Substitutions in an antibody Fv against a Sphingomonadales hexapeptide-repeat transferase

The surface this Fv covers is a helical stretch near the N-terminus of a hexapeptide-repeat transferase from Sphingomonadales, together with a neighbouring region rich in histidines. All structures and binding changes here are computed, and none is measured.

Target sequence: MRQRLAEAVQRLRWYRFHLSGYDIHPSCELERGLNLDRYHPQGIHVGAHTILTSRVTILSHKLIPRRSLGRYDGEKVHTYIGEWCVIGIGAVVMGGVRIGDQCVIGSGAVVTKDVPSRSIVAGNPARIVRENIEMEGIRL

Starting Fv: VH: EVQLVQSGAEVKKPGSSVKVSCKASGYTFDDELIHWVRQAPGQGLEWIGEIFPWLGLTKYNQKFKDRATLTVDKSTSTAYMELSSLRSEDTAVYYCARTDVSRPPRGLDVWGQGTLVTVSS VL: DIQMTQSPSSVSASVGDRVTITCKASQSIDDNLAWYQQKPGKSPKLLIYKAGNLESGVPSRFSDSGSGTDFTLTISSLQPEDFATYFCQQYYDNSLTFGGGTKVEIK

Predicted structure:
Amino acid sequence: MRQRLAEAVQRLRWYRFHLSGYDIHPSCELERGLNLDRYHPQGIHVGAHTILTSRVTILSHKLIPRRSLGRYDGEKVHTYIGEWCVIGIGAVVMGGVRIGDQCVIGSGAVVTKDVPSRSIVAGNPARIVRENIEMEGIRL
Amino acid sequence: EVQLVQSGAEVKKPGSSVKVSCKASGYTFDDELIHWVRQAPGQGLEWIGEIFPWLGLTKYNQKFKDRATLTVDKSTSTAYMELSSLRSEDTAVYYCARTDVSRPPRGLDVWGQGTLVTVSS
Amino acid sequence: DIQMTQSPSSVSASVGDRVTITCKASQSIDDNLAWYQQKPGKSPKLLIYKAGNLESGVPSRFSDSGSGTDFTLTISSLQPEDFATYFCQQYYDNSLTFGGGTKVEIK
């Protein structure tokens, strides 16, 4: 009974993101407080079985200062997270980054560059701390 | 062999309602969106709405929101589209279709065979 | 609503001809465009998605180009089985809209 209610909350959360234009696979686990870029929802792509933990931020635009024009412009970019990833609590994924499949992004990490599949990254800026992992029995 | 199989052709009088069924097989029905699209004779395609079967949540084209009702029966993996207050201009082939959400965003990858609804006096 | 304007409405062509069909969106849709082929009495069939990606099993003579607002479907060498009606469709805002269609007929 409680498991089905938790599933229903996940499906509702997914559908609300779907209606807003985010490209998130419905098998993803979506925790509370996610900060998904509202300027360009269509630029956020998340593959199957990925977990977005609490307060993760994913951006899909860049600010371009136009000092001579007295304004900031927004450049829409596309940000990708593959399948079977774990994005740690409070991590930030910068606009335009491509994260491969089976990746682990450490809690609080700031991902500024592409992450190859089967990698663990951590820190600000995030660096690869482990390669060639398997999302099978690994302790996170 | 993902398949969507629709109910048979119908002839209706103006002012009545029609309910078209769409039975899905070959995939997990609850997890994928079903869209409804119609095509009047010799005309283009017109989106009616979508339904998320897991929770029965819907989004409609504004043109149809007062007359169309999308529902599902998860126990039989069947989607339904009901259109009320039928007019002669509702004569069309009605399709159900789904989006394959296992790959990057794309259009409608599997379509039902279509159901001709004829509205005549 | 994002409107899709498709042209021409019909094309008369011979086997082996190069056929070009255009589709214009009323606002930028990035690359969120799909192309469908529909033969008489049949349901539409997805050909290309996310502007430039051929669906599995679709011959390489089909291609598209464009992004933003202006898109083109090209059939490089028309075959007998390609005589059909072609539709573009946007899925950028989850309110799906289709172009009016282009009928490709045998000359």

Numbering runs sequentially along each chain. Binder residues are marked VH or VL, and unmarked residues are the target's. Each step is made on, and compared with, the current lead, initially the starting Fv.

Step 1 is VH p.Glu50Thr/p.Phe52Ile, in CDR-H2. VH Glu50 hydrogen-bonds to Tyr15 and His18, while VH Phe52 lies against Arg11, Trp14 and Tyr15. Swap in this pair and the Fv ends up a far weaker predicted binder. No reliable pose emerges. Losing both a hydrogen-bond acceptor and an aromatic ring probably undermines the hold on the helix, though their shares cannot be separated.

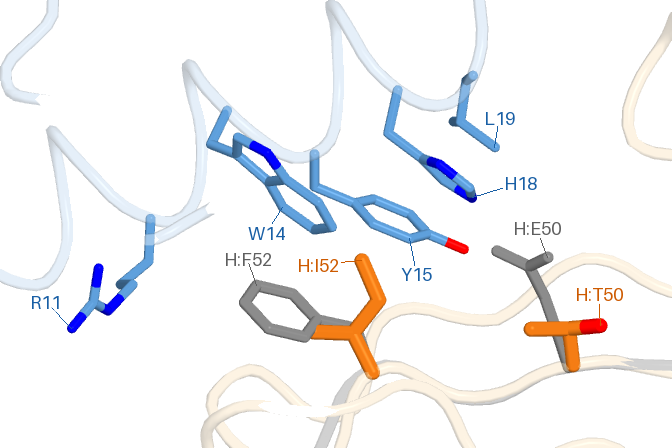
VH p.Glu50Thr/p.Phe52Ile laid onto the earlier pose, with old side chains gray, new ones orange, and target Arg11, Trp14, Tyr15 and His18 blue. These views use one predicted model apiece and draw its polar contacts as dashes; a bond that most other predictions lack is treated as absent in the text.

Step 2, VL p.Tyr92Gly, removes a CDR-L3 ring that rests on Gln42. Computed against the current lead, the outcome is strongly negative for binding. The variant cannot be placed with confidence. Glycine offers no side chain for packing and may also make the loop floppier.

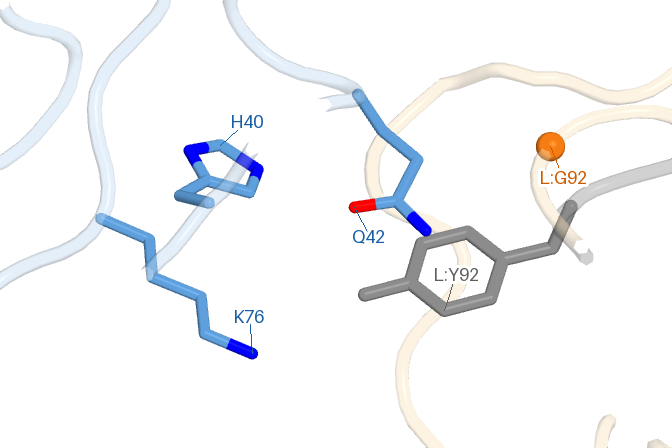
VL p.Tyr92Gly with target His40, Gln42 and Lys76.

Step 3 is VH p.Asp31Leu, at a CDR-H1 aspartate that forms a salt bridge with Arg11. In this variant, the predicted interaction is weakened. Its geometry is uncertain, but leucine cannot pair with arginine's positive charge, which is the likely cost.

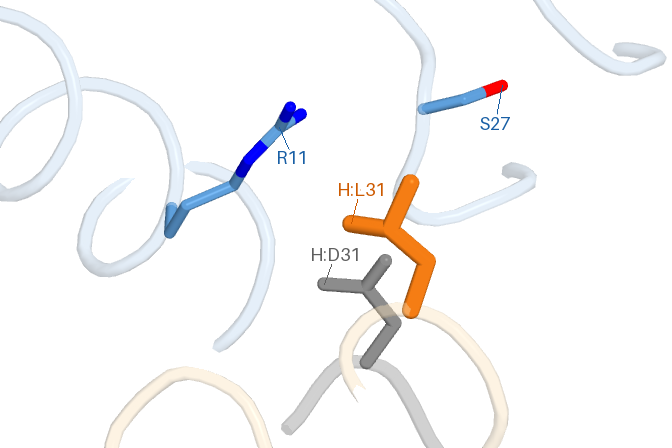
VH p.Asp31Leu with target Arg11 and Ser27.

Step 4 alters the binder by VH p.Leu57Tyr, where the CDR-H2 leucine touches Tyr15. Its modelled grip is thereby greatly loosened. No dependable complex results; perhaps the longer, rigid ring lacks room beside the helix.

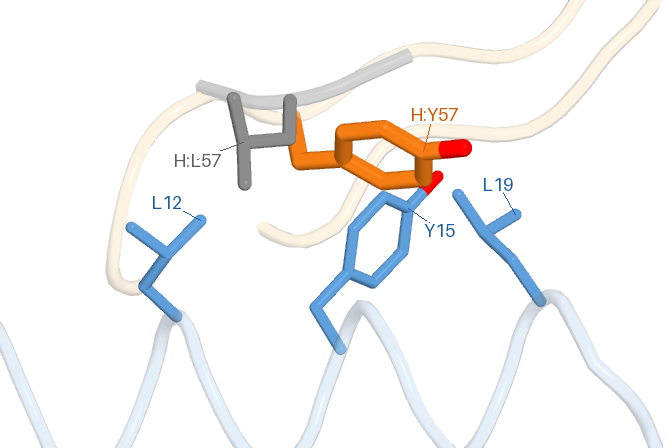
VH p.Leu57Tyr laid onto the earlier pose, with target Leu12, Tyr15 and Leu19.

Step 5 is VL p.Asn94Val, at a CDR-L3 asparagine that hydrogen-bonds to the backbone of His18. Edited this way, the Fv is expected to bind far more strongly, and it becomes the current lead. Valine gives up the bond and nestles against His18 and Leu19. Covering nonpolar surface is probably worth more here than a hydrogen bond that must compete with water.

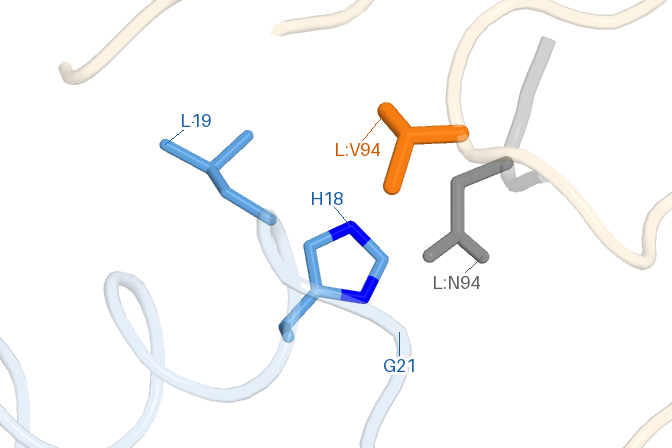
VL p.Asn94Val with target His18, Leu19 and Gly21.

Step 6, VH p.Trp54Gly, replaces a CDR-H2 tryptophan lying across Glu7, Ala8 and Arg11. What this does to predicted binding is weaken it. Glycine only grazes Arg11, and a new contact between VH Leu57 and Leu12 apparently cannot make up for the missing ring.

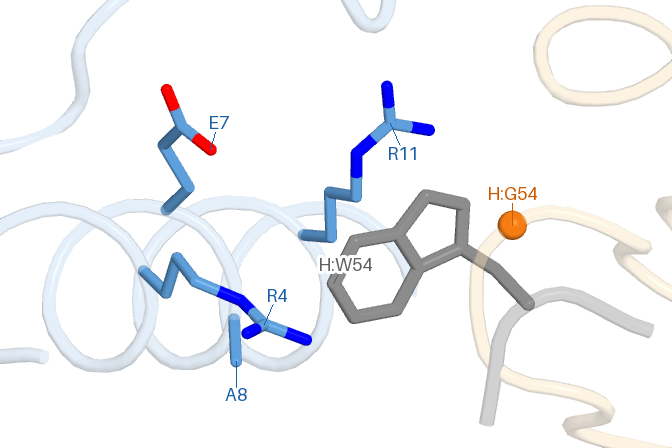
VH p.Trp54Gly with target Arg4, Glu7, Ala8 and Arg11.

Step 7 is VH p.Leu33Phe, in CDR-H1, where the current lead's leucine sits against Tyr15 and His18. Swap in phenylalanine and the Fv ends up a much weaker binder in the prediction. There is no trustworthy pose to inspect, but the space among these bulky target residues may be too tight for another ring.

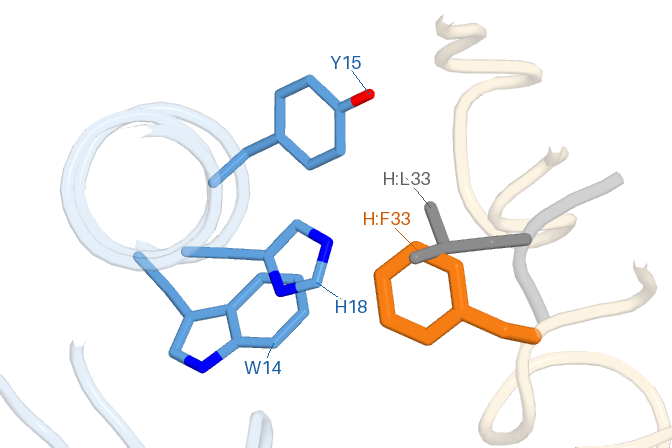
VH p.Leu33Phe with target Trp14, Tyr15 and His18.

Step 8 is VL p.Asp30Ser. This CDR-L1 aspartate hydrogen-bonds to His40 and His78 and also leans on the latter. Against the current lead, the computed outcome is negative for binding. Serine keeps only the bond to His78, suggesting that a small hydroxyl cannot span both histidines as a carboxylate does.

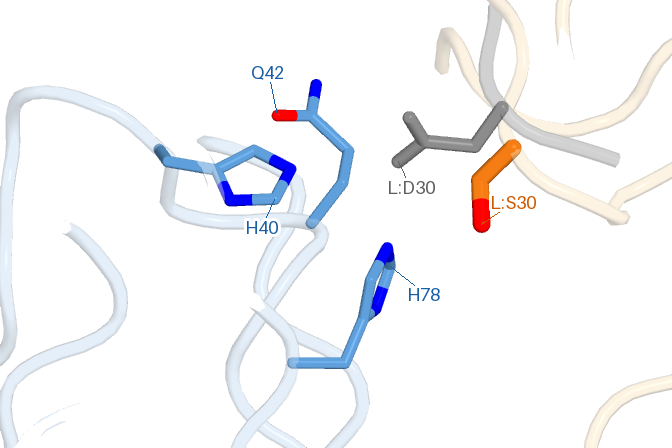
VL p.Asp30Ser with target His40, Gln42 and His78.

Step 9, VH p.Ser102Leu, changes a CDR-H3 serine joined to His25 by a backbone hydrogen bond. In this variant, the modelled interaction is weakened. Leucine loses that bond and merely brushes His25, Gly47, Ala48 and Glu83. VH Glu32 gains a hydrogen bond to His25, while VL Asp30 stops packing against His78. The larger side chain may keep the loop from seating closely.

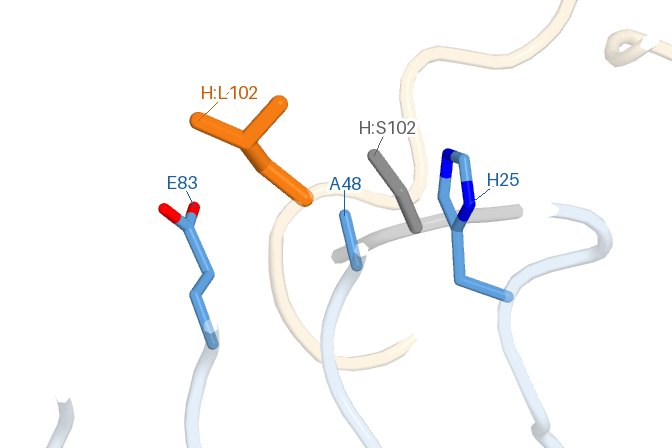
VH p.Ser102Leu, with the old binder laid onto the new pose, beside target His25, Ala48 and Glu83.

Step 10 alters the binder by VH p.Trp54Phe, at the ring covering Glu7, Ala8 and Arg11. Its predicted grip stays about as it was, and the current lead keeps tryptophan. Phenylalanine covers the same residues, so a smaller aromatic face seems sufficient, even though VH Glu50 and VL Val94 lose their packing against His18.

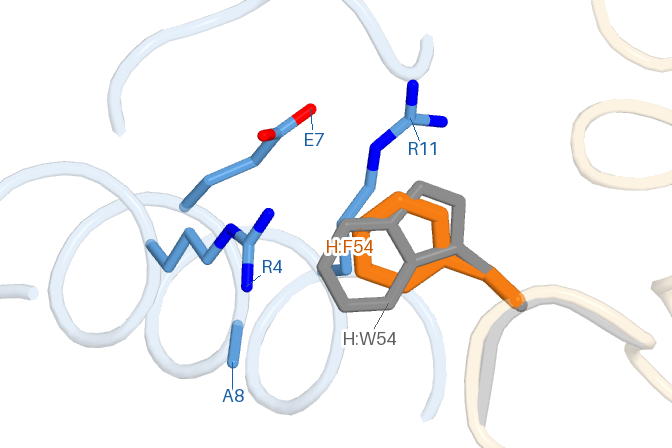
VH p.Trp54Phe with target Arg4, Glu7, Ala8 and Arg11.

Step 11 is VH p.Val101Trp, at a CDR-H3 valine touching Trp14 and Pro26. With this substitution, the Fv is expected to bind about as strongly, so valine stays. Tryptophan keeps both contacts and adds a backbone hydrogen bond to His25, but VH Pro105 comes off Asp23. The position appears to have spare room, and the gain and loss may cancel.

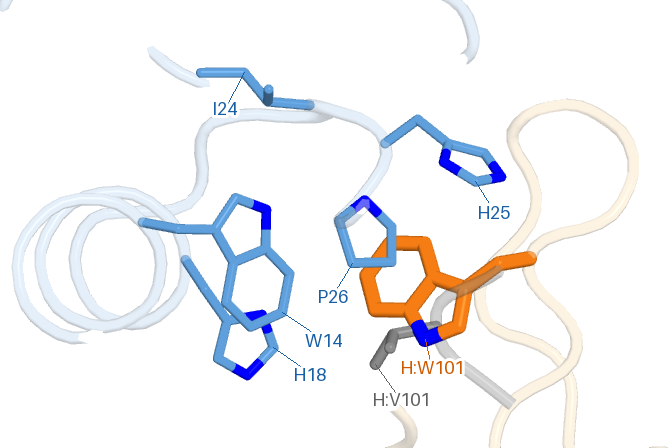
VH p.Val101Trp with target Trp14, His25 and Pro26.

Step 12 is VH p.Glu50Ile/p.Lys59Val. The glutamate hydrogen-bonds to Tyr15 and His18 and presses on the latter, while the lysine, also in CDR-H2, lies along Leu19. What the pair does to computed binding is weaken it sharply. The Fv takes a different pose, with VH Ile50 against Tyr15 and VH Val59 making no lasting contact. Lost hydrogen bonds are a plausible cause, as in step 1, but neither step changes VH Glu50 alone.

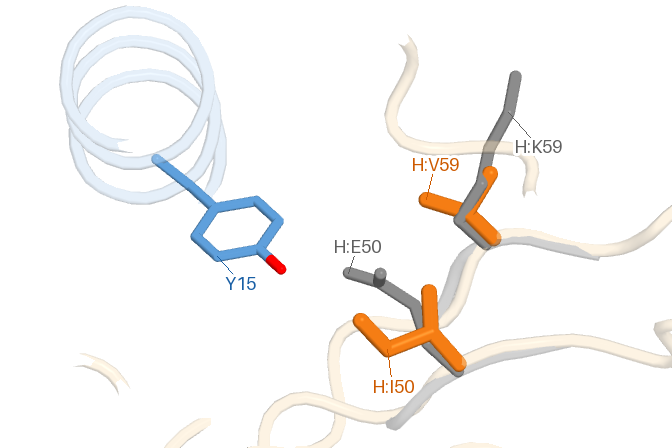
VH p.Glu50Ile/p.Lys59Val, with the old binder laid onto the new pose, beside target Tyr15.

Step 13, VH p.Leu33Ile, returns to the leucine against Tyr15 and His18. Swap in its isomer and the Fv ends up a stronger predicted binder, becoming the current lead. Isoleucine reaches Trp14 as well, although VH Glu50 and VL Val94 no longer pack against His18. Branching closer to the backbone probably improves the fit without adding phenylalanine's bulk.

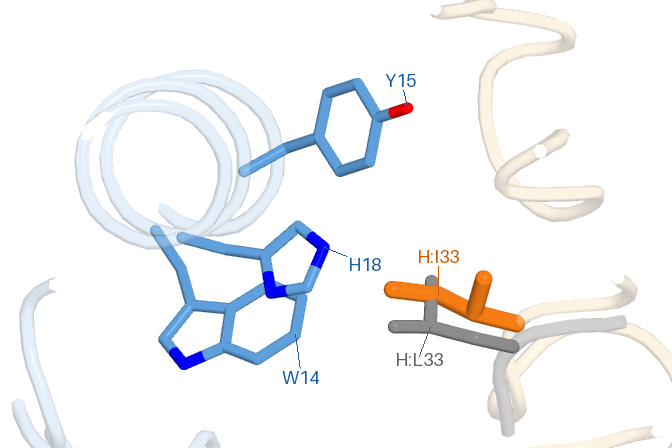
VH p.Leu33Ile with target Trp14, Tyr15 and His18.

Step 14, VH p.Leu57Ile, makes the same exchange at a leucine touching Tyr15. Computed against the current lead, the outcome is heavily negative for binding. Isoleucine still touches Tyr15, so the contacts do not explain the drop. Together with step 4, it suggests a position sensitive to side-chain shape.

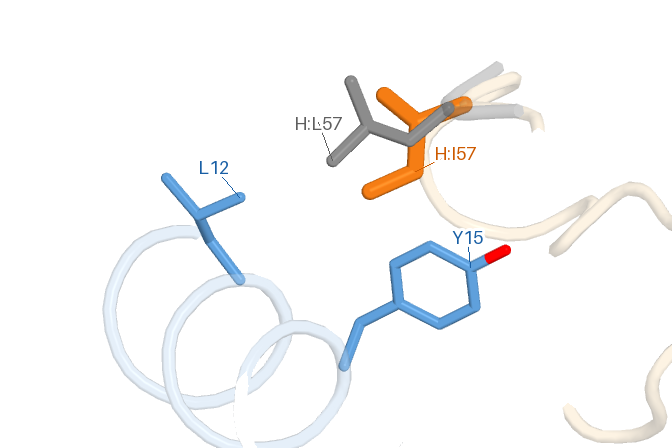
VH p.Leu57Ile with target Leu12 and Tyr15.

Step 15 is VH p.Ile33Leu/p.Phe52Leu. Both outgoing residues contact Trp14 and Tyr15, with the isoleucine also on His18 and the phenylalanine on Arg11. In this variant, the predicted interaction is severely weakened, and the pose is left unresolved. Undoing step 13 should account for part of the loss, and removing the ring at VH 52 probably adds the rest.

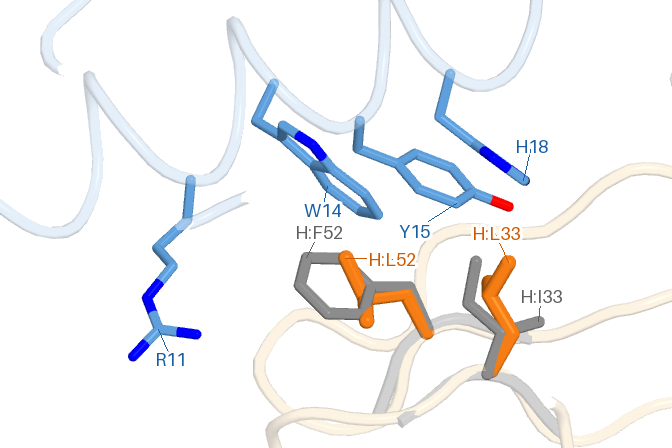
VH p.Ile33Leu/p.Phe52Leu laid onto the earlier pose, with target Arg11, Trp14, Tyr15 and His18.

Step 16 alters the binder by VH p.Trp54Gly again, now alongside VH Ile33, taking the ring off Glu7, Ala8 and Arg11. The modelled grip is thereby loosened drastically. Glycine hardly reaches Arg11, and the losses spread: VH Ile33 leaves Tyr15, VH Val101 leaves Trp14, and VH Ser102 loses its backbone bond to His25. The ring may steady neighbouring loops, and the smaller penalty in step 6 suggests that its value depends on context.

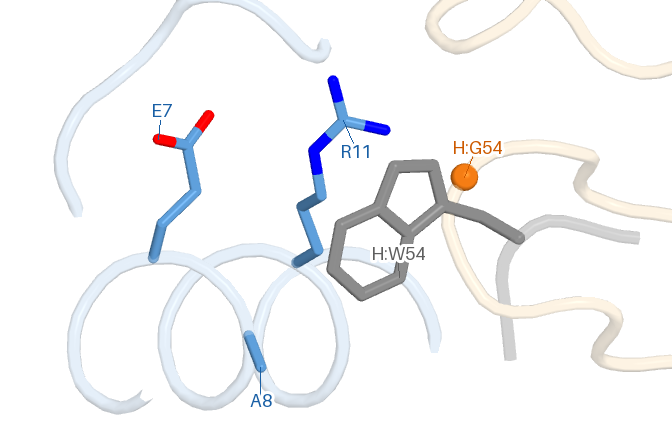
VH p.Trp54Gly with target Glu7, Ala8 and Arg11.

Step 17 is VH p.Phe52Tyr/VL p.Asp30Glu. The phenylalanine rests on Arg11, Trp14 and Tyr15, and the aspartate bridges His40 and His78. Edited at both sites, the Fv is predicted to bind more strongly and becomes the current lead. VH Tyr52 keeps the ring contacts and adds a hydrogen bond to Arg11. VL Glu30 bonds to both histidines, its packing shifting from His78 to His40, and VH Ser102 settles against His25. Either substitution, or both, could supply the gain.

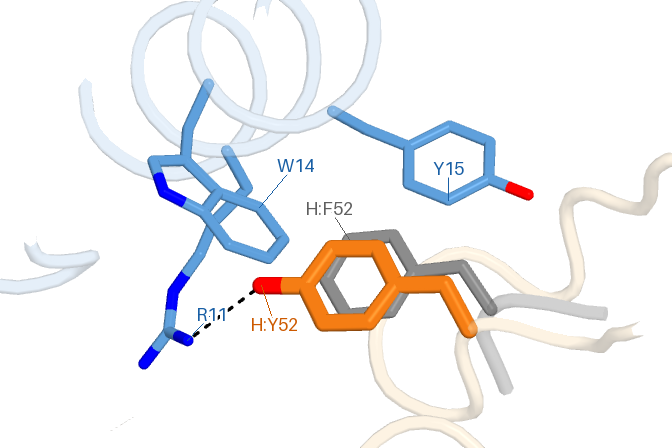
VH p.Phe52Tyr with target Arg11, Trp14 and Tyr15.

The best design overall carries VH p.Leu33Ile/p.Phe52Tyr and VL p.Asp30Glu/p.Asn94Val. Its interface is confidently modelled, and its predicted binding is far better than that of the starting Fv.

Final Fv: VH: EVQLVQSGAEVKKPGSSVKVSCKASGYTFDDEIIHWVRQAPGQGLEWIGEIYPWLGLTKYNQKFKDRATLTVDKSTSTAYMELSSLRSEDTAVYYCARTDVSRPPRGLDVWGQGTLVTVSS VL: DIQMTQSPSSVSASVGDRVTITCKASQSIEDNLAWYQQKPGKSPKLLIYKAGNLESGVPSRFSDSGSGTDFTLTISSLQPEDFATYFCQQYYDVSLTFGGGTKVEIK

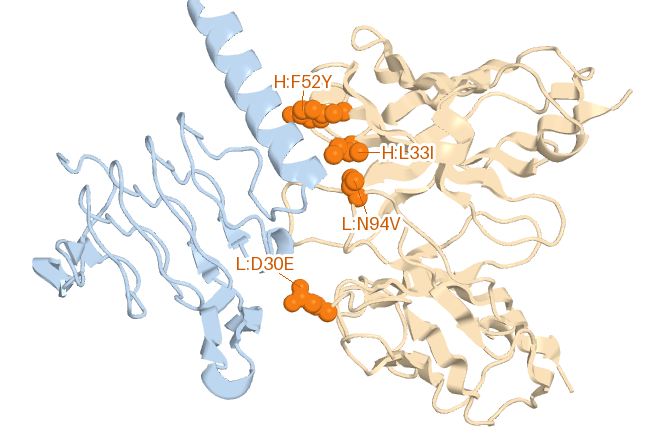
The whole final complex, with the target pale blue, the binder pale orange, and side chains that differ from the start as orange spheres.

Against this target, the predictions favor closely fitted packing along the helix from Glu7 to Leu19. That means isoleucine at VH 33, an aromatic ring at VH 52, tryptophan or phenylalanine at VH 54, leucine at VH 57 and a small hydrophobe, valine, at VL 94 beside Leu19. They also favor acidic partners for the polar groups: VH Asp31 for Arg11, a carboxylate at VL 30 for His40 and His78, and probably VH Glu50 for Tyr15 and His18. The evidence at VH 50 and VH 52 comes only from paired substitutions. Beyond that helix, they favor keeping VL Tyr92 on Gln42 and the small VH Ser102 at His25, while VH 101 accepts valine or tryptophan.

The predictions argue against cutting contact rings down to glycine, putting rings at VH 33 or VH 57, and replacing the interface acids with neutral residues. They also warn against treating leucine and isoleucine as interchangeable, since the same exchange helps at VH 33 and is very costly at VH 57.